This site on a bacterial PIN domain nuclease posed a problem of mixed chemistry. Its helices presented aromatic rings and a proline, which suit nonpolar partners, while charged and polar groups lay close by. A binder had to cover the former without leaving the latter buried and unpaired.

Target sequence: MRLLDSNILIYSQLSEYAYLRPFIFDQDSAVSKITQLEVLGFHRLNDEARQYFVSCFQFINLIEINNSIIDRAILLRQQRKMSLGDAIIAATALCYNATIITRNVKDFAEIAHLNVITPFIVNC

The starting design was a 63-residue minibinder: NKEKEYQRKVYEEALKDSKKYAKIYKERMKEYPKNSKKYKQLKTMYDVAKRAIVRVKKKLKQI

Folding the sequences together gives this model.
């Protein structure tokens, strides 16, 4: 399973990042409920972007935030400085044995047992 | 029904892009040794694009 962070969805709207769209529409891909909050809750979200992201969330597997994820995220934040969002993403990936798909691999780099990759490659 | 029309437009564009990038990644894989990091990255991108084509086609039939 591949767990996408919010940047994957946000950039995928832009034509120059259209190569990210297959990750959104792959059956093995999922997003956390926190990602839905981050993306759809942005205060400057225009109507075209909103419609695009709503369509993405209606397609992609959406993972609820349960007690096990919260308990894991608490432990992670006790061990290192992390945003609430990053802690939920990391905890979700650990609970589901998922690979995190992100632009900022180093944000997760020191977390044991966590697989993290970036799909942001130089166009060849 | 405007919502469904927009949803269909998004999925149709995703299908077009997934087909485009599957072809690109398949050709690019030929440029690198199979044991290289770059080949493995391209193989992952290719496999993701191929699966996306299948799933998007299925969803378009449902809407």
């Amino acid at each position: 399973m591949r767990l996408l962070d919010s940047n994957i969805l946000i950039y995928s709207q832009l034509s120059e990042y259209a190569y990210l769209r297959p990750f959104i529409f792959d059956q093995d891909s999922a997003v956390s409920k926190i990602t839905q909050l981050e993306v759809l809750g942005f205060h400057r979200l225009n109507d075209e972007a909103r419609q695009y992201f709503v369509s993405c969330f209606q397609f992609i597997n959406l993972i609820e935030i349960n007690n096990s994820i919260i308990d894991r995220a608490i432990l992670l934040r006790q061990q290192r400085k992390m945003s609430l969002g990053d802690a939920i993403i990391a905890a979700t990936a650990l609970c589901y044995n998922a690979t995190i798909i992100t632009r900022n691999v180093k944000d997760f780099a020191e977390i044991a047992h966590l697989n993290v990759i970036t799909p942001f490659i130089v166009n060849c | 029904n405007k919502e469904k029309e927009y949803q269909r437009k998004v999925y149709e564009e995703a299908l077009k892009d997934s087909k485009k990038y599957a072809k690109i990644y398949k050709e690019r894989m030929k440029e690198y040794p199979k044991n290289s990091k770059k080949y493995k990255q391209l193989k992952t991108m290719y496999d993701v694009a191929k699966r996306a084509i299948v799933r998007v086609k299925k969803k378009l039939k449902q809407i």

All structures and outcomes described here were computed, and none was tested by experiment.

The binder began with two helices against the site. On the first, Tyr11 and Ala14 rested on target Phe25, and Asp17 formed a salt bridge with target Arg21. On the second, Val48, Ala49 and Ala52 surrounded target Pro22. Each candidate carried substitutions in the binder and was compared with the parent, the best design up to that point.

## Candidate 1: V10T

V10T was predicted to be tolerated, and the parent was kept. Threonine lay against target Tyr52 and Ser55 from the first helix, just as valine had. The two side chains have nearly the same branched shape, and exchanging a methyl for a hydroxyl made no evident difference.

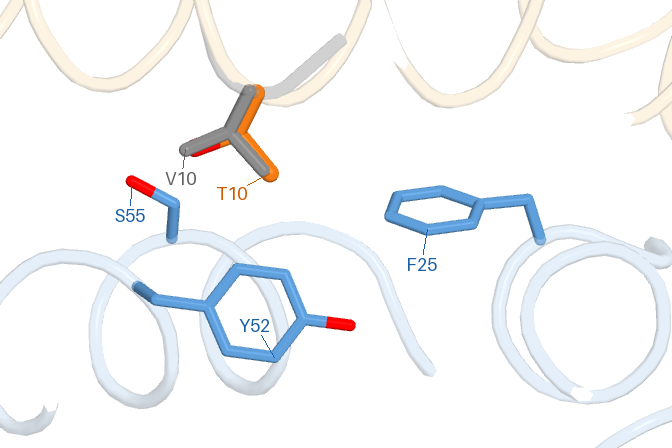
V10T near target Phe25, Tyr52 and Ser55, with the old side chain gray, the new one orange and target residues blue. Here and below, any dashes link polar atoms that lie close in one sampled model; only those that persist from model to model count as bonds in the text.

## Candidate 2: K2L and T44F

K2L with T44F was predicted to strengthen binding, and this candidate became the parent. Neither residue at binder position 2 held a steady contact. On the second helix, Thr44 had only grazed target Arg2, whereas Phe44 packed against Arg2, Phe23 and Ile117. The ring plausibly covered nonpolar surface beyond threonine's reach, although neither substitution was tried alone.

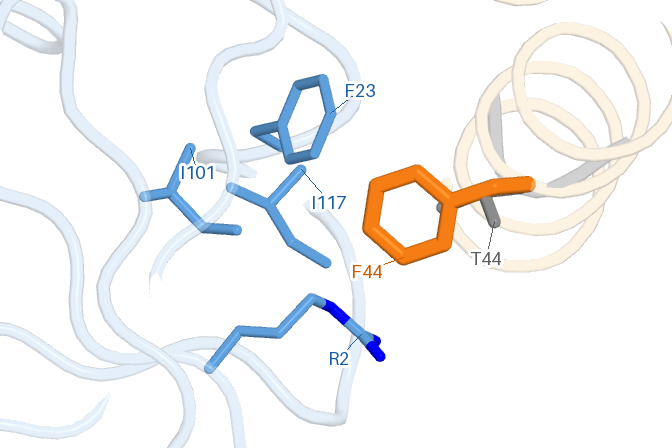
T44F among target Arg2, Phe23, Ile101 and Ile117.

## Candidate 3: A14K and L42T

A14K with L42T brought a large predicted loss and was discarded. Binder Ala14 had sat against target Phe25, while Leu42 had only brushed target Val122. The candidate could not be docked with confidence, so its contacts were unknown. A long, charged lysine may have crowded the space over Phe25, but L42T could have contributed.

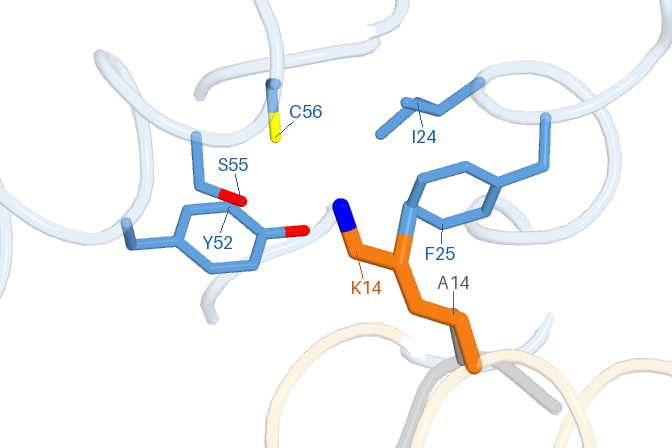
A14K beside target Ile24, Phe25, Tyr52, Ser55 and Cys56.

## Candidate 4: R55H

R55H was predicted to be advantageous and was carried forward in the new parent. In the previous parent, Arg55 on the second helix had packed against target Gln27 and Phe59. Histidine kept that packing and added hydrogen bonds to the backbone of target Phe25 and Gln27. Its compact ring probably placed polar atoms better for this stretch of backbone than the long, flexible arginine did.

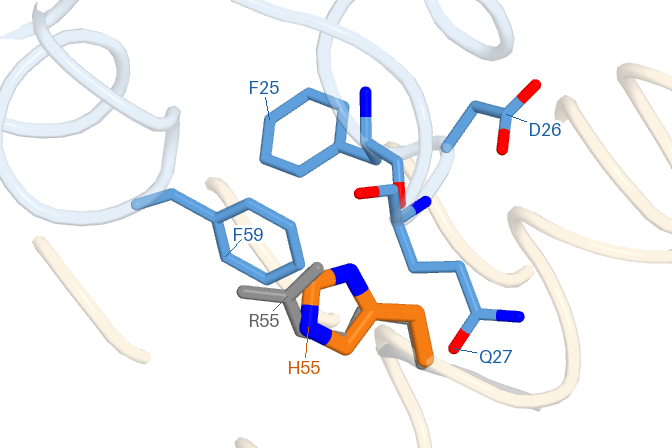
R55H with target Phe25, Asp26, Gln27 and Phe59.

## Candidate 5: A49Y and A52R

A49Y with A52R scored far below the parent and was dropped. Both alanines, on the second helix, had touched target Pro22, and Ala52 had also met target Phe25. No reliable bound arrangement emerged. Large side chains probably left the helix unable to approach closely, though either substitution or both could have been responsible.

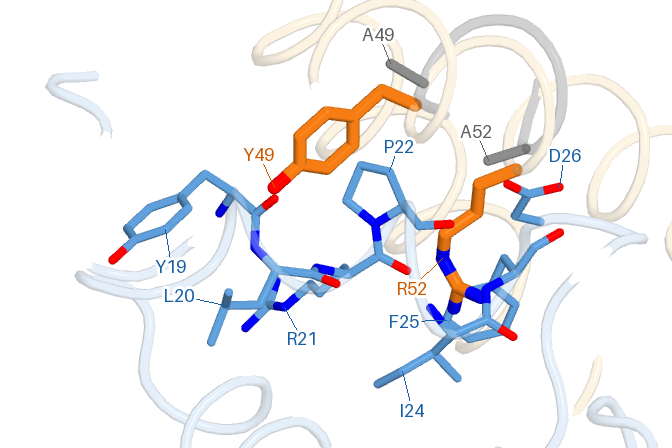
A49Y and A52R, laid onto the parent's pose, beside target residues Tyr19 through Asp26.

## Candidate 6: V48T and I63L

V48T with I63L was predicted to leave binding about the same, so the parent stayed. Thr48 retained valine's packing on target Pro22, Phe23 and Asp26 and added a hydrogen bond to target Arg2. Meanwhile, binder Tyr11 lost its hydrogen bond to the backbone of target Ser55. Position 63, at the binder's tail, had no steady contact in either form.

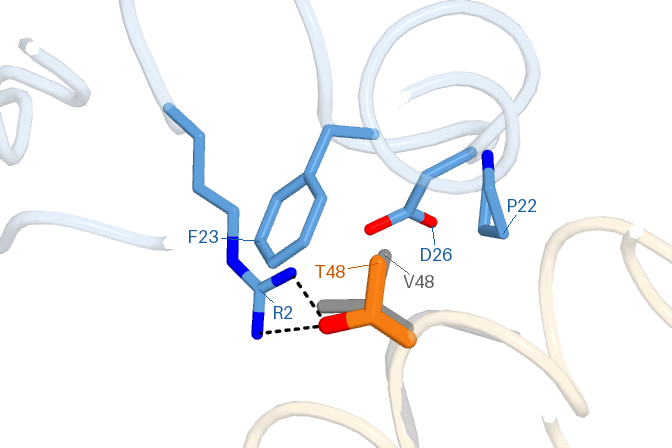
V48T among target Arg2, Pro22, Phe23 and Asp26.

## Candidate 7: E3M and E13L

E3M with E13L scored level with the parent and was not adopted. On the first helix, Met3 grazed target Gln58, where glutamate had made no lasting contact. Leu13 packed against target Arg21, which Glu13 had only skimmed, and binder Tyr11 lost its hydrogen bond to target Ser55. Extra nonpolar contact with these polar side chains appeared to offer little.

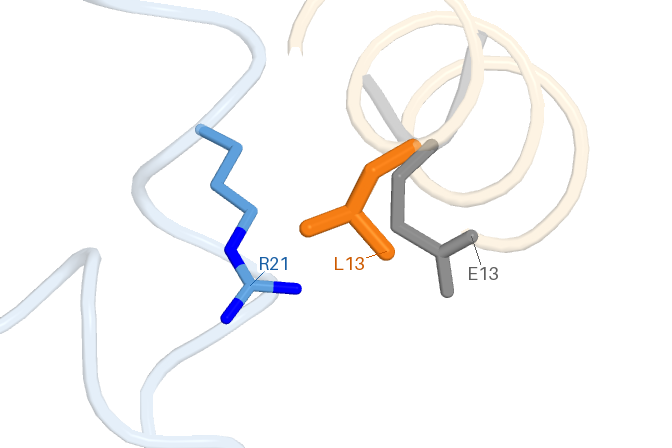
E13L next to target Arg21.

## Candidate 8: Y6N and V10T

The pair Y6N and V10T was predicted to be tolerated, leaving the parent in place. Binder Tyr6 had leaned on target Gln51, and asparagine kept that contact while adding a hydrogen bond to it. Thr10 again met target Tyr52 and Ser55. The new bond brought no evident benefit, perhaps because water can satisfy such amides equally well.

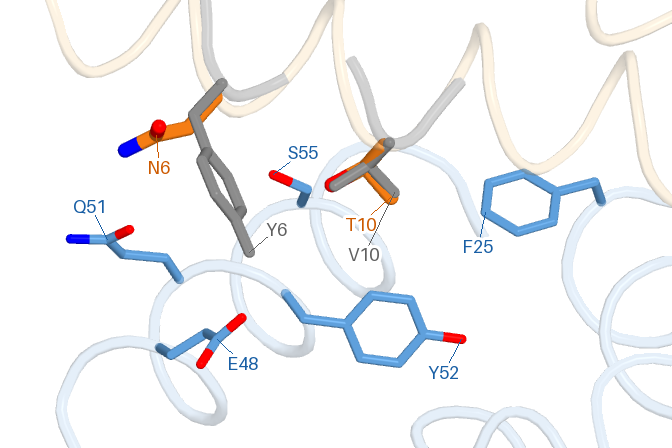
Y6N and V10T near target Phe25, Glu48, Gln51, Tyr52 and Ser55.

## Candidate 9: Y21L

Y21L was predicted to weaken binding and was set aside. From the first helix, Tyr21 had covered target Ala18 and Tyr19. Leucine met Tyr19 and Pro22 instead, and binder Met45 lost its packing on target Pro119. A nonpolar side chain alone was not enough, which suggested that the ring's shape and reach mattered.

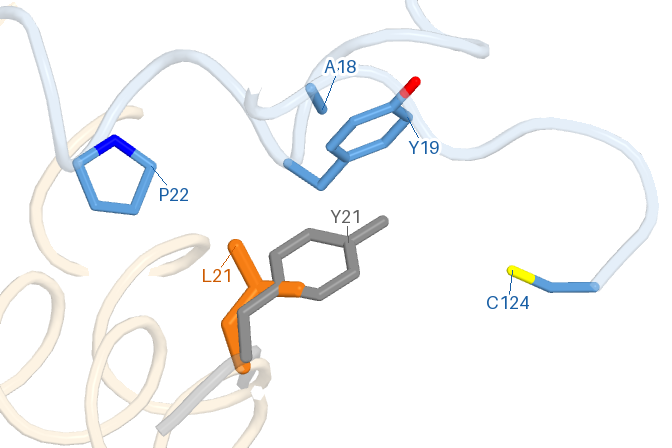
Y21L beside target Ala18, Tyr19, Pro22 and Cys124.

## Candidate 10: A14T

A14T was predicted to bind worse than the parent and was not kept. Threonine still touched target Phe25 and now also target Arg21, while binder Tyr11 lost its hydrogen bond to target Ser55. That bond had also disappeared in tolerated candidates, so its loss was an incomplete explanation. More likely, the space suited nothing much larger than alanine, consistent with the A14K candidate.

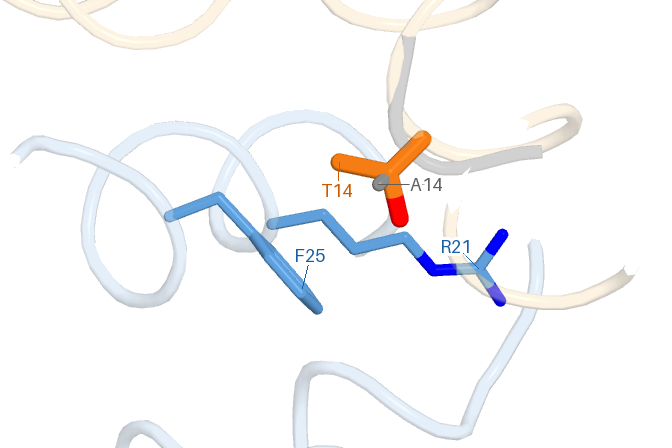
A14T against target Arg21 and Phe25.

## Candidate 11: Y6N

Y6N alone gave neither a predicted gain nor a loss, and the parent remained. Asparagine only brushed target Gln51 and Ser55, without the hydrogen bond seen in candidate 8. Giving up tyrosine's packing on Gln51 at no apparent cost suggested that this contact contributed little.

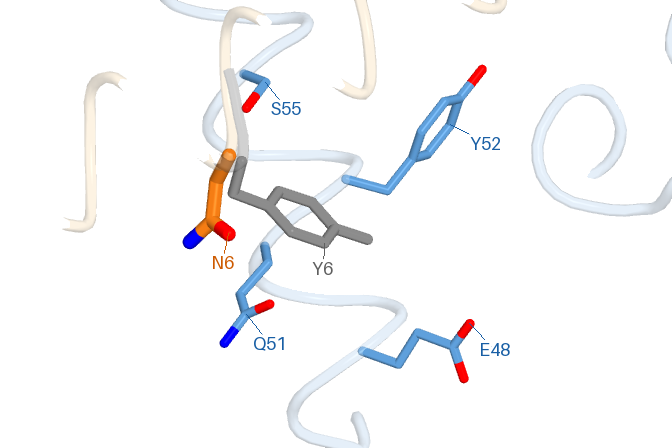
Y6N near target Glu48, Gln51, Tyr52 and Ser55.

## Candidate 12: Y21R

Y21R scored below the parent and was discarded. Like leucine, arginine at this binder position packed on target Tyr19 and Pro22 and gave up Ala18. With a nonpolar and a charged replacement both falling short, the likely common cause was loss of the flat aromatic ring over Ala18 and Tyr19.

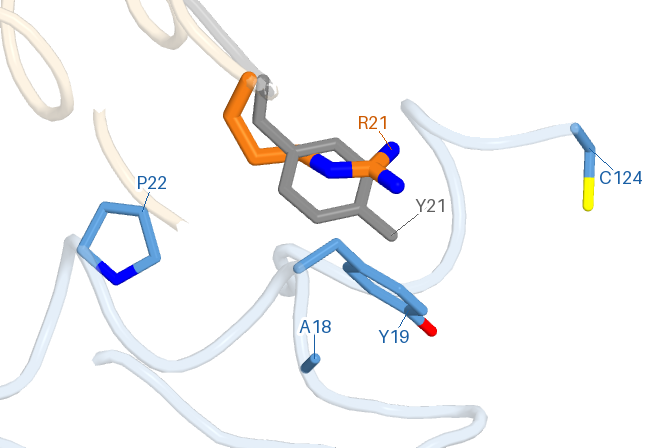
Y21R beside target Ala18, Tyr19, Pro22 and Cys124.

## Candidate 13: E3M and K37A

E3M with K37A was predicted to be neutral, and neither was carried forward. Binder Met3 again made only glancing contact with target Gln58. Position 37, on the second helix, had no steady partner as lysine or alanine. Both charges apparently lay too far from the interface to matter much.

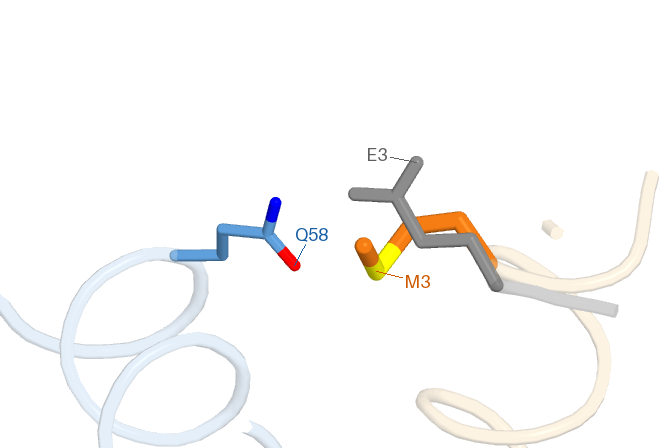
E3M near target Gln58.

## Candidate 14: V10Y and F44I

V10Y with F44I was predicted to be damaging, so the parent stood. Tyr10 added target Gln51 to valine's contacts with Tyr52 and Ser55, and binder Tyr6 gained a hydrogen bond to Gln51. Ile44, however, only grazed target Ile117, where phenylalanine had covered Arg2, Phe23 and Ile117. That lost packing was a plausible cause, in line with candidate 2, but crowding by Tyr10 could not be excluded.

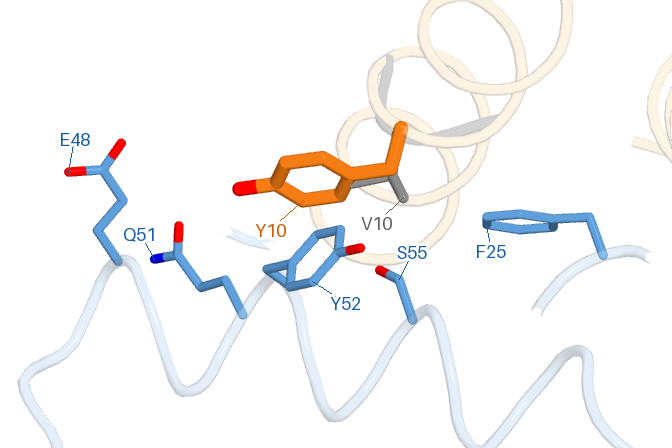
V10Y near target Phe25, Glu48, Gln51, Tyr52 and Ser55.

## Candidate 15: Y6H and R51A

Y6H with R51A was predicted to bind much worse and was rejected. Arg51, on the second helix, had packed on target Asp26 and formed a salt bridge with it, despite the like charge of target Arg2 nearby. The binder now shifted, leaving Ala51 grazing target Arg21 and His6 without tyrosine's contact with target Gln51. Binder Val48 also came off Asp26, and Tyr11 lost its hydrogen bond to target Ser55. Since Y6N had been tolerated, the missing salt bridge was the likelier cause, though R51A was never isolated.

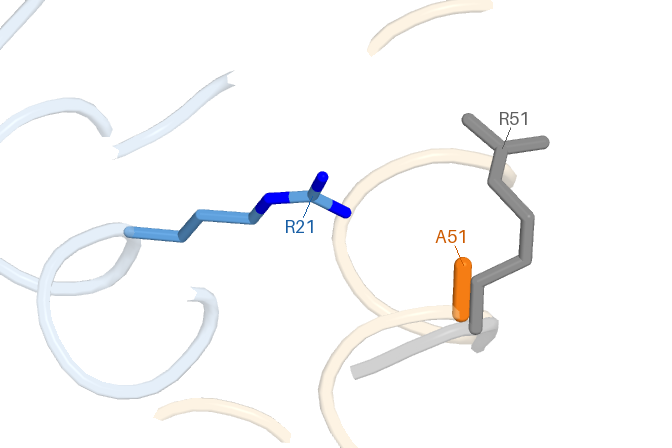
R51A and target Arg21, with the parent binder laid onto the new pose.

## Candidate 16: K38A and V48T

K38A with V48T scored about the same as the parent, which was retained. On the second helix, Ala38 gave up lysine's faint contact with target Ile121 and Val122. Thr48 again hydrogen-bonded to target Arg2 and packed on Pro22 and Phe23, though no longer on Asp26. Binder Gln41 gained a hydrogen bond to the backbone of target Thr118. Once more, added polar contacts yielded no predicted gain.

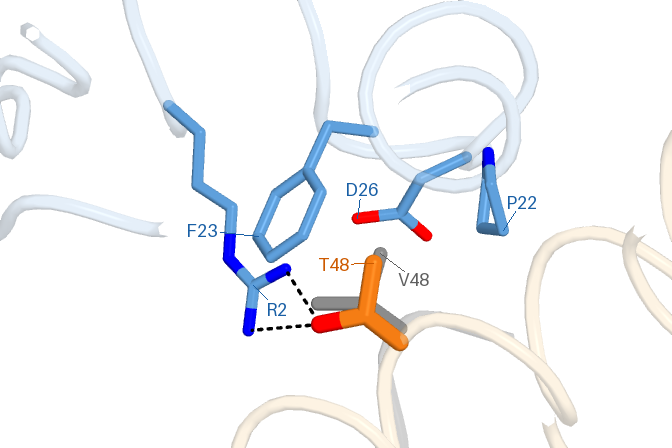
V48T beside target Arg2, Pro22, Phe23 and Asp26.

## Candidate 17: E13L

E13L by itself was predicted to be tolerated and did not displace the parent. As in candidate 7, leucine packed on target Arg21 more fully than glutamate had, and binder Tyr11 lost its hydrogen bond to target Ser55. These changes may have offset each other, or both may have been minor.

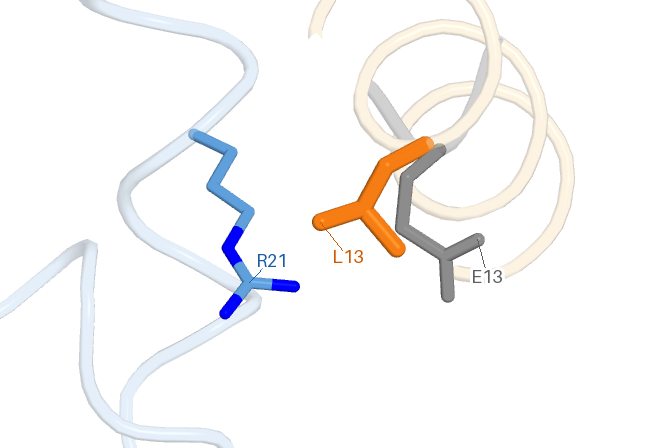
E13L alongside target Arg21.

## Candidate 18: Y6L and A14R

Y6L with A14R produced a predicted loss and was not adopted. Binder Leu6 held no steady contact in place of tyrosine's with target Gln51. Arg14 kept alanine's contact with target Phe25, reached Phe59 and hydrogen-bonded to Ser55. However, binder Val10 came away from target Tyr52 and Ser55, and Tyr11 from Phe25, while Val48 gained contact with target Arg2. Arginine probably displaced its neighbors, fitting the other enlargements of Ala14, although Y6L may have shared the blame.

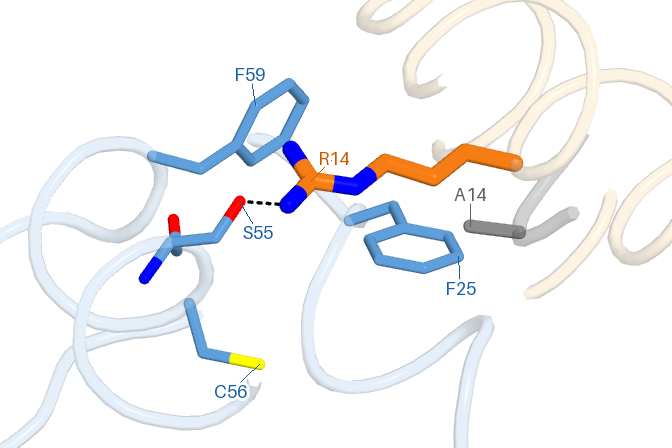
A14R among target Phe25, Ser55, Cys56 and Phe59.

## The final design and the site's preferences

Candidate 4, carrying K2L, T44F and R55H, was the best design overall. It was predicted to bind better than the starting design, with a confidently modelled interface.

Final sequence: NLEKEYQRKVYEEALKDSKKYAKIYKERMKEYPKNSKKYKQLKFMYDVAKRAIVHVKKKLKQI

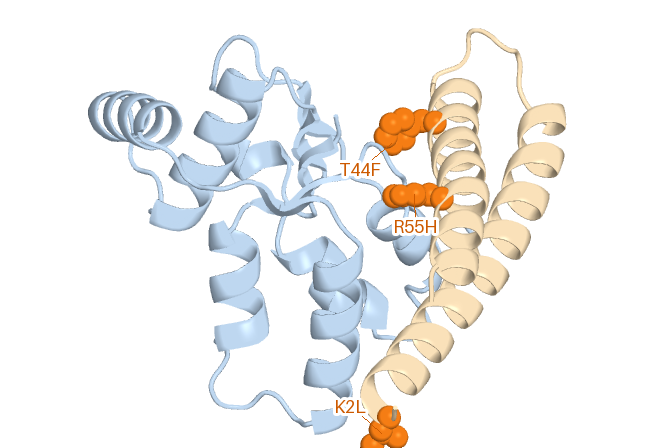
The final complex, with the target pale blue, the binder pale orange and the side chains that differ from the start as orange spheres.

The predictions favored a closely fitted core bordered by aromatic rings. Small side chains suited binder position 14, over target Phe25, and probably at least one of positions 49 and 52, by target Pro22. Tyrosine was preferred at position 21, over target Ala18 and Tyr19, and histidine at 55, bonding to the backbone of target Phe25 and Gln27. Evidence from paired substitutions also supported phenylalanine at 44, against target Arg2, Phe23 and Ile117, and arginine at 51, opposite target Asp26. Binder Tyr11, Met45 and Val56 supplied further packing and Asp17 a salt bridge, but these were never varied.

Binder positions 10 and 48 accepted valine or threonine, and positions 3, 6, 13, 37, 38 and 63 each tolerated a change without predicted benefit. The predictions argued against enlarging the core alanines, removing the rings at 21 and 44, or giving up the charge at 51, and they rarely rewarded an extra contact with a polar target side chain on its own.